Mutations in a minibinder against the Streptomyces goshikiensis YwqK family antitoxin

The target was the toxin-antitoxin system YwqK family antitoxin from Streptomyces goshikiensis.

Target sequence: MTGFVVVGSGTWFDAEGTARRPGPRPHRPEEVKATNESLMDAVEKIDVDDPDAEMDMADRLFHRGEPYTGEVVEYLGGALVNQETYVEGRPDGLSRSWYKDGTAESEGTLRRGRPTGVFREWHPNGVLKSRQVFDEAGLVLTEEERWDESGRQTKNWKLSGS

Starting binder, 70 residues: MSKVLLALLIKRALRRIRKEGVNEVESITPDGDRLVVRREPDGVVVYINPDGEHRLDASREEIFDAVARQ

All structures and binding effects described here came from computation, and none was measured.

Step 1. Against the target, the V45K variant was predicted to perform worse than the reference, meaning the best design so far, here the starting binder. V45, in the binder's third strand, had only grazed target V5, and the lysine found no lasting partner. The pose shifted, bringing binder R69 against target E105. Valine suits a β-strand, so the long, charged replacement may have unsettled the binder's own sheet. The mutation was dropped.

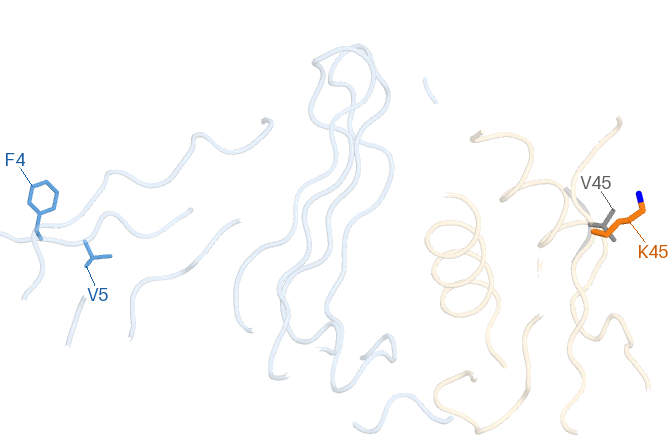
V45K near target F4 and V5, with the old side chain in gray, the new one in orange and target residues in blue. Dashes in these pictures mark polar contacts in a single prediction; the description keeps to bonds found in a majority of the models.

Step 2. Checked in silico, K19Q/V45G looked like a large downgrade. K19, on the binder's first helix, had hydrogen-bonded to the backbone of target V48, D50 and A53 and rested against D49. The variant could not be placed reliably on the target. Glutamine is shorter and lacks the charged amine that suits a cluster of backbone carbonyls, while glycine at 45 could have weakened the sheet. Either might have been responsible, and neither was kept.

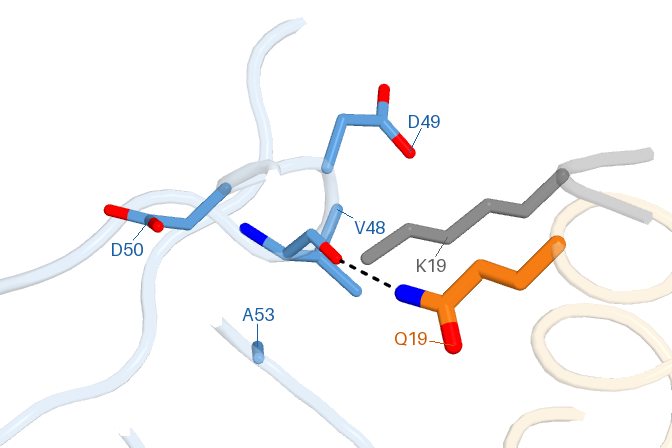
K19Q beside target V48, D49, D50 and A53.

Step 3. Relative to the reference, E20K/S27V made the design a better predicted binder. E20, on the first helix, had no regular partner, whereas K20 formed a salt bridge with target E54. In the first strand, V27 brushed target M57 and D59, where serine had brushed only M57. The pose moved: binder L9 met target D59, while binder L5, R12 and R15 stopped packing against target P115, P91 and E74, respectively. Reversing a charge beside an acidic patch was a plausible source of the gain, though the mutations were not separated. Both entered the reference.

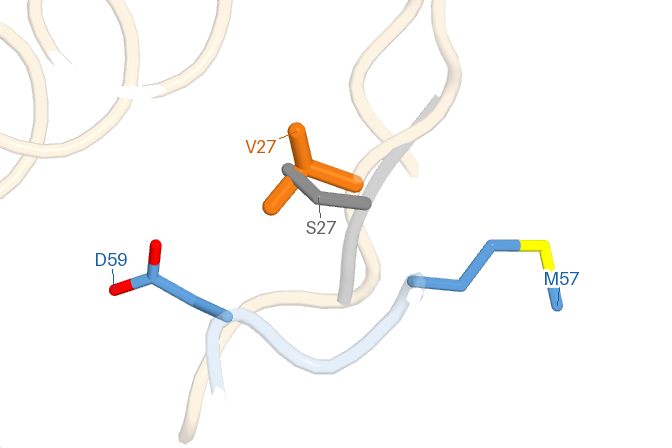
S27V with target M57 and D59.

Step 4. For V44T, predicted binding was higher. Neither valine nor threonine at this third-strand position kept any contact with the target, so local contacts did not explain the gain. In the shifted pose, binder L5 returned to target P115, binder R15 again lay against target E74, and binder F64 reached target S106. Binder K3 also moved away from the like charge of target R146. The effect was presumably indirect, and V44T was carried forward.

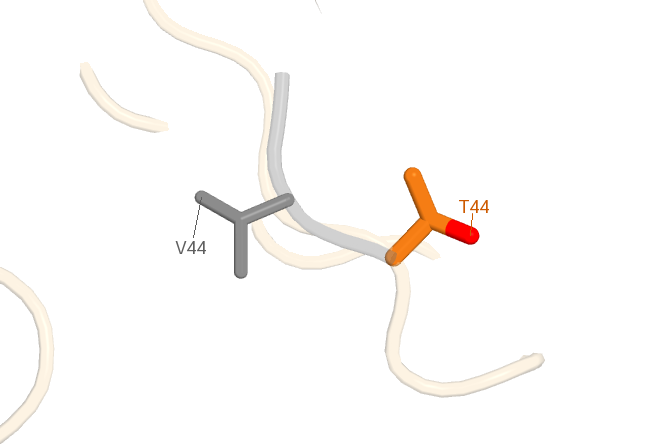
V44T, with no target residue close enough to be drawn.

Step 5. The V4L/R15Q variant performed on par with the reference in the prediction. At the start of the first helix, leucine occupied the same hydrophobic patch as valine, formed by target P115, F119 and F134. Further along, Q15 replaced the arginine's salt bridge to target E74 with a hydrogen bond and lost touch with target V48. Smaller rearrangements included binder L5 meeting target R114 and binder L8 leaving target L110. Both sites appeared to accept related chemistry, unless opposing effects canceled. The reference stayed unchanged.

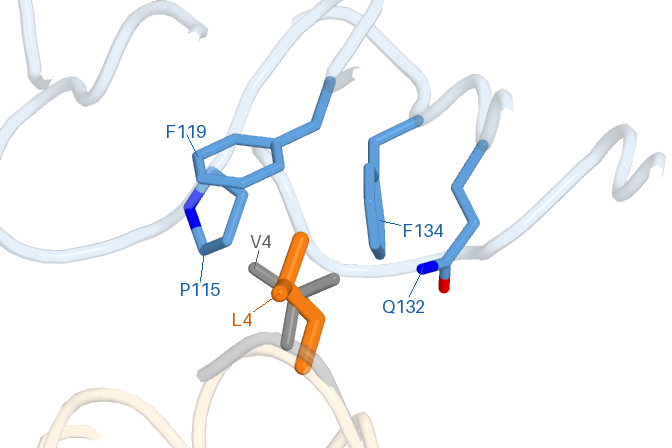
V4L among target P115, F119, Q132 and F134.

Step 6. In silico, S59E looked like a wash. This binder loop position made no persistent contact with the target as either serine or glutamate. The added charge apparently had nothing to attract or repel, and the mutation was not adopted at this step.

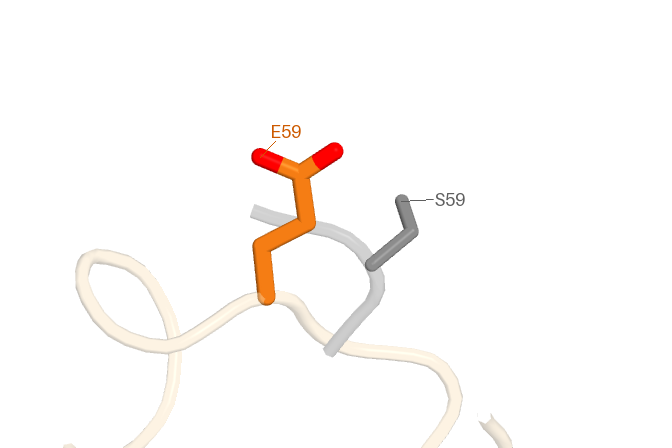
S59E, with no target residue near enough to show.

Step 7. E26N/V27L gave a binder predicted to be equivalent to the reference. In the first strand, E26 had lain against target M57, which the shorter asparagine only skimmed. L27 kept a faint contact with M57 but none with target D59. Binder I28 also lost its packing on M57, binder R12 loosened from target M55 and D59, and binder D65 approached the like charge of target E121. These side-chain contacts seemed to have some slack. Neither mutation was retained.

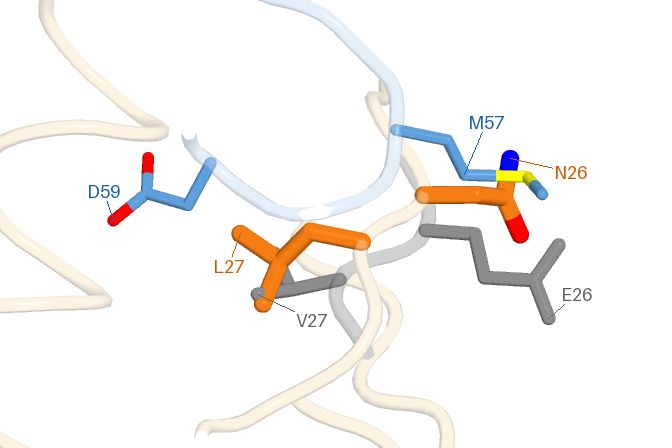
E26N/V27L next to target M57 and D59.

Step 8. For R39Q, computed binding held steady. Neither side chain at this second-strand position engaged the target consistently, which probably made the charge dispensable. Elsewhere, the backbone of binder P30 lost its hydrogen bond to target R114, and binder D65 drew near target E121, with no evident net cost. The reference was left as it was.

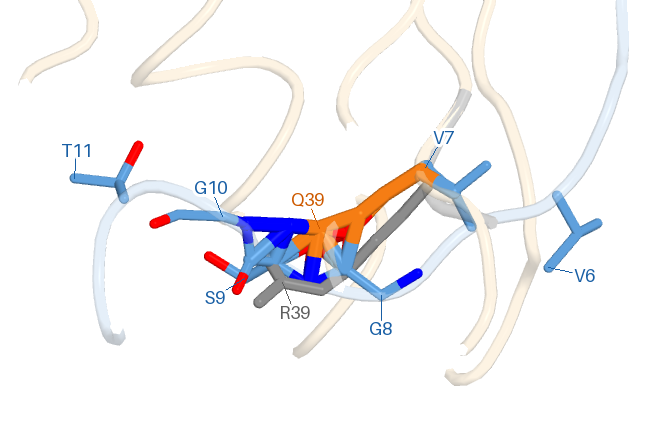
R39Q with target V6, V7, G8, S9, G10 and T11.

Step 9. Against the target, E26M/I28M was predicted to perform about as well as the reference. M26 leaned on target M57 as the glutamate had. M28 gave up the isoleucine's packing there but preserved the backbone-to-backbone hydrogen bond with M57. Such a bond does not require a particular side chain, which may explain the tolerance. Binder V27 settled against target D59, and binder R12 left target M55. The pair was set aside.

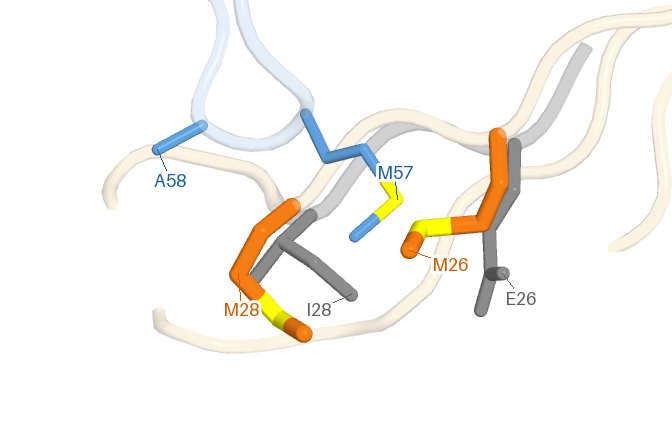
E26M/I28M alongside target M57 and A58.

Step 10. Modelled alone, R12W looked like a major downgrade. From the middle of the first helix, R12 had formed salt bridges with target D59 and E84 and packed against M55 and D59. Tryptophan hydrogen-bonded to E84 and lay against E84, P91 and L110, but could offer no positive charge. Binder R15 and R16 took up salt bridges with target E84 and D59, respectively, yet binder L9 left target D59, binder E26 left target M57, and the backbone bond from binder I28 to M57 broke. This acidic site appeared to need a long, cationic side chain, and R12 stayed.

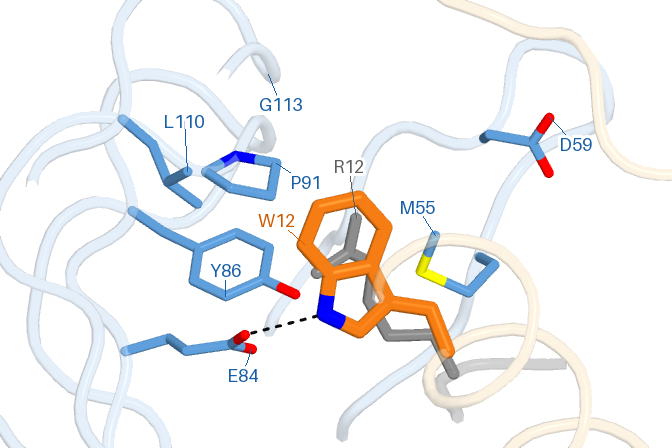
R12W amid target M55, D59, E84, Y86, P91, L110 and G113.

Step 11. Relative to the reference, R16F/E61L made the design a poorer predicted binder. R16, on the first helix, had rested on target M55, and phenylalanine spread across target F4, V6, M55 and M57. In a binder loop, L61 reached target L76 and V81, whereas glutamate had grazed K100 and E105. The pose shifted, and binder K11 and R15 gained polar contacts with target N82 and E84. However, binder R12 lost its packing against target M55 and D59, and binder L9 left D59. The new hydrophobic contacts may have drawn the helix out of a better position. Both mutations were discarded.

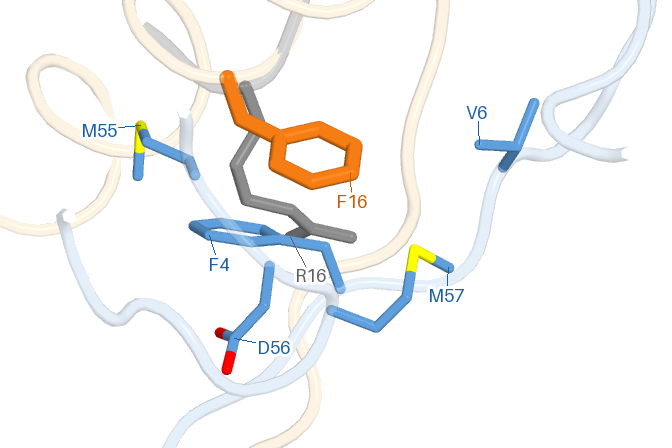
R16F with target F4, V6, M55, D56 and M57, the old binder laid onto the new pose.

Step 12. For V4N/R16V, predicted binding was much lower. N4 still touched target F119 and F134 but lost P115, and it put a polar amide on a patch that had accommodated valine and leucine. V16 kept the contact with target M55, while binder R12 lost its own. Valine also favors helices less than arginine does and removed a positive charge near an acidic surface. Either mutation could have done the damage, and neither was kept.

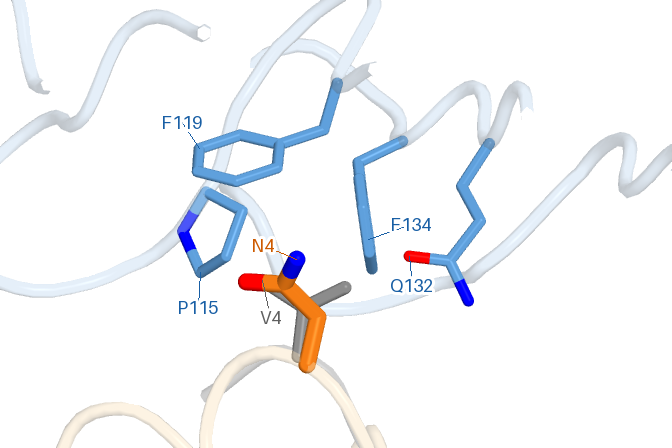
V4N facing target P115, F119, Q132 and F134.

Step 13. The R16V/R18Q variant was predicted to perform far worse than the reference. R18, on the first helix, had formed salt bridges with target D49 and E74, and glutamine held on to neither. V16 lay against target F4 and M55, and binder R12 again slipped off M55. The lost charge pairing was a likely cause, but R16V had also been present in the preceding large drop, so R18Q could not take the blame alone. Both arginines remained.

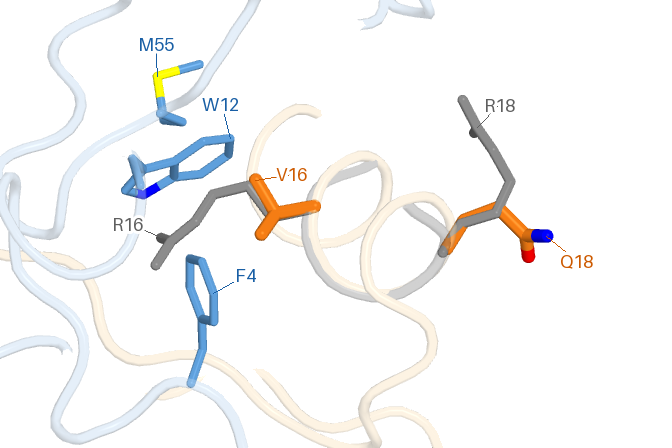
R16V/R18Q with target F4, W12 and M55, the old binder superposed on the new pose.

Step 14. Checked computationally, R12N/K19E looked like a severe downgrade. No dependable pose emerged, so the new contacts could not be read. Asparagine lacked the reach and charge with which R12 had bridged target D59 and E84. Glutamate at 19 would have faced target D49 and the backbone carbonyls that had accepted the lysine's hydrogen bonds. Both changes plausibly removed anchors of the first helix, and the pair was rejected.

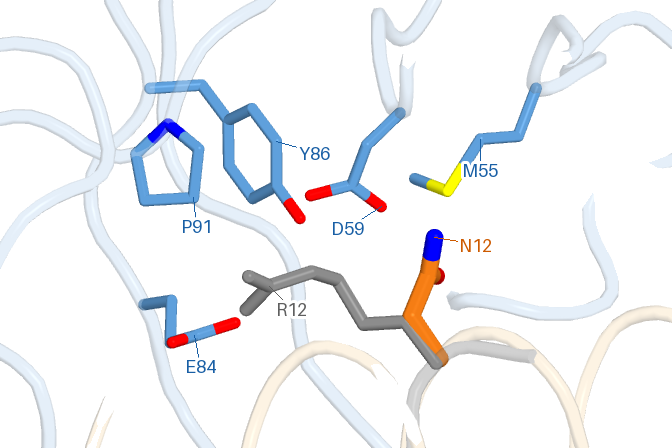
R12N with target M55, D59, E84, Y86 and P91, the variant laid onto the earlier design's pose.

Step 15. Compared with the reference, L9F/R12E made a far poorer predicted binder. Again the binder found no convincing placement. In the reference pose, E12 would have pointed a negative charge at target D59 and E84, and F9 would have added bulk where the first-helix leucine had rested against D59. Repulsion fitted the other results at position 12, although the phenylalanine's share was unknown. Neither mutation went forward.

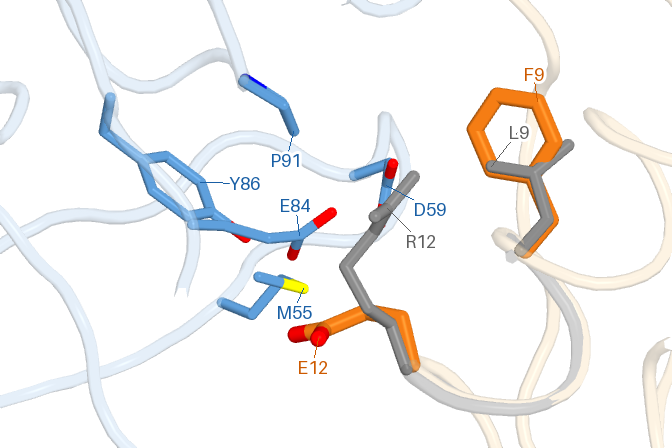
L9F/R12E with target M55, D59, E84, Y86 and P91, the variant superposed on the earlier design's pose.

Step 16. For R34L, modelled binding was essentially unchanged. The second-strand arginine had no regular target partner, and leucine just reached target M57. Binder R15 meanwhile lost its packing against target E74. The new contact was probably too marginal to matter, and the reference stood.

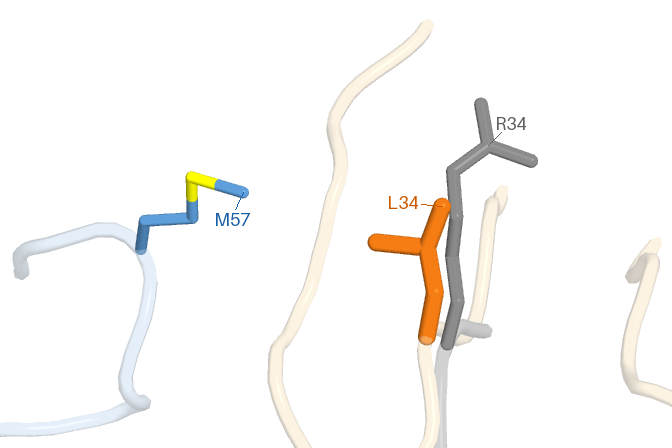
R34L near target M57.

Step 17. Against the target, N49T was predicted to match the reference. Neither asparagine nor threonine at this third-strand position maintained a target contact. The exchange of small polar residues apparently left the interface alone, and it was not adopted.

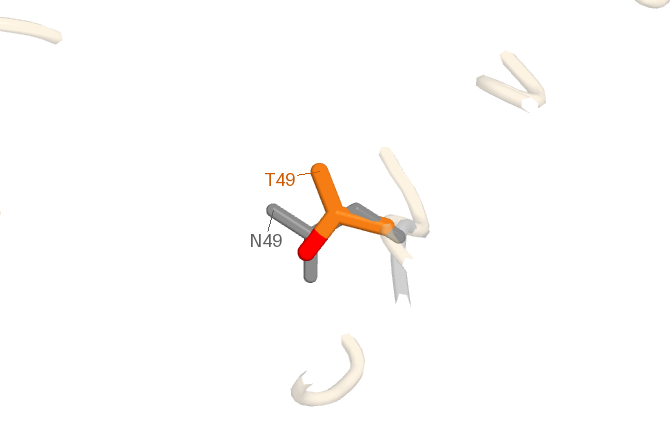
N49T, with no target residue within drawing range.

Step 18. In silico, S59E/E62N looked like an upgrade. Both positions lay in the loop before the binder's second helix. E59 still had no partner, but N62 hydrogen-bonded to target E105, which the glutamate had not engaged. A neutral amide can donate a hydrogen bond to a carboxylate that another acid would repel. Since S59E alone had been neutral on the same reference in step 6, E62N was the likelier source of the gain. The improvement came despite binder D65 approaching the like charge of target E121, and both mutations joined the reference.

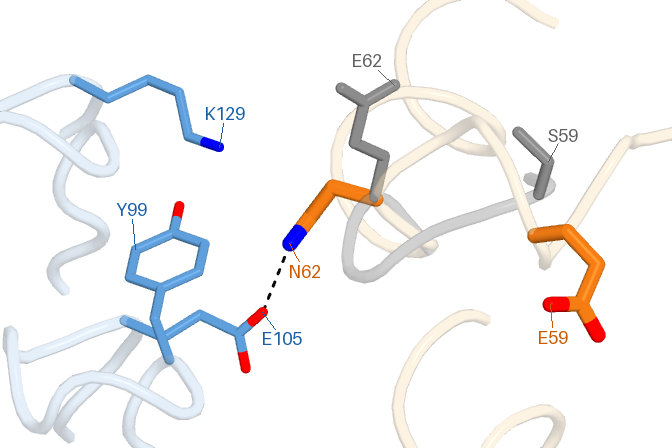
S59E/E62N with target Y99, E105 and K129.

Step 19. Relative to the reference, L5I/L8I made the design a weaker predicted binder. Both first-helix residues changed partners: position 5 moved from target P115 to G113, and position 8 from target L110 to F119. Isoleucine is as large as leucine but branches closer to the backbone, which may have spoiled the fit or strained the helix. The mutations were not separated, and both leucines were kept.

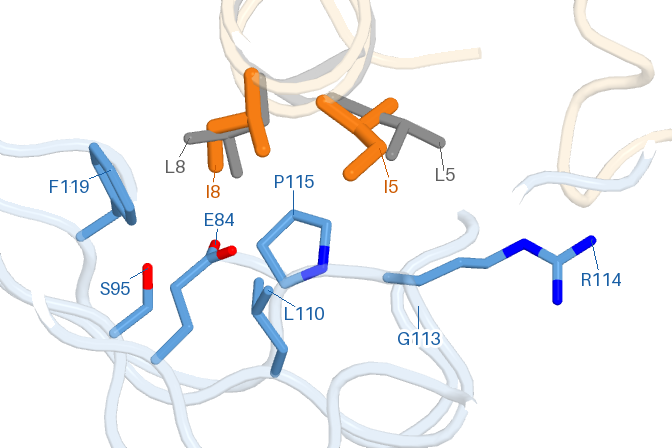
L5I/L8I among target E84, S95, L110, G113, R114, P115 and F119.

The best design overall was the reference from step 18, carrying E20K/S27V/V44T/S59E/E62N. It was predicted to bind far better than the starting binder, with a confidently modelled interface.

Final binder: MSKVLLALLIKRALRRIRKKGVNEVEVITPDGDRLVVRREPDGTVVYINPDGEHRLDAERENIFDAVARQ

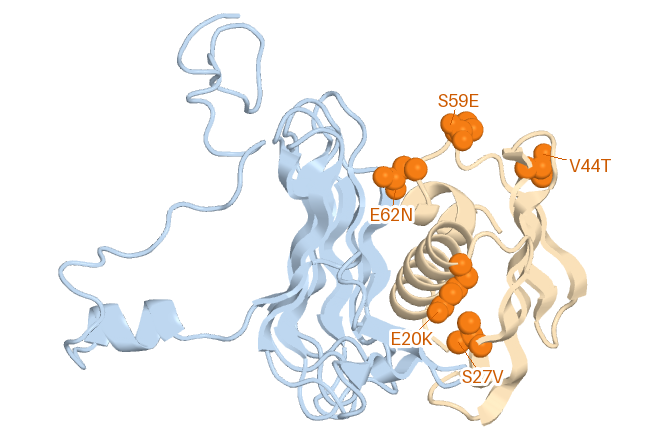
The whole final complex, with the target in pale blue, the binder in pale orange and side chains that differ from the start as orange spheres.

For this target, the predictions favored a first helix with a hydrophobic beginning followed by a positively charged face. Binder V4, L5 and L8 covered target P115, F119, F134 and L110, with valine or leucine acceptable at 4 and leucine preferred in the 5 and 8 pair. The clearest requirement was arginine at 12, between target D59 and E84. The predictions also favored keeping binder R16 against target M55, R18 between target D49 and E74, K19 on the backbone of target V48, D50 and A53, and K20 beside target E54, although these were only changed in pairs. Position 15 appeared to tolerate a neutral hydrogen-bond donor to target E74.

Beyond that helix, the favored design kept the backbone bond from binder I28 to target M57, with latitude in the side chains at 26 to 28, and a salt bridge from binder D31 to target R114. A neutral donor at binder 62 suited target E105, which also paired with binder K11. Nearby, binder F64 covered target E105, S106, F119 and E121, and binder D65 paired with target K129. In the third strand, threonine at 44 and valine at 45 were preferred despite little or no target contact. The predictions argued against removing or reversing the helix's anchoring positive charges, placing a polar residue on the hydrophobic patch, and adding hydrophobic bulk at the expense of the existing pose.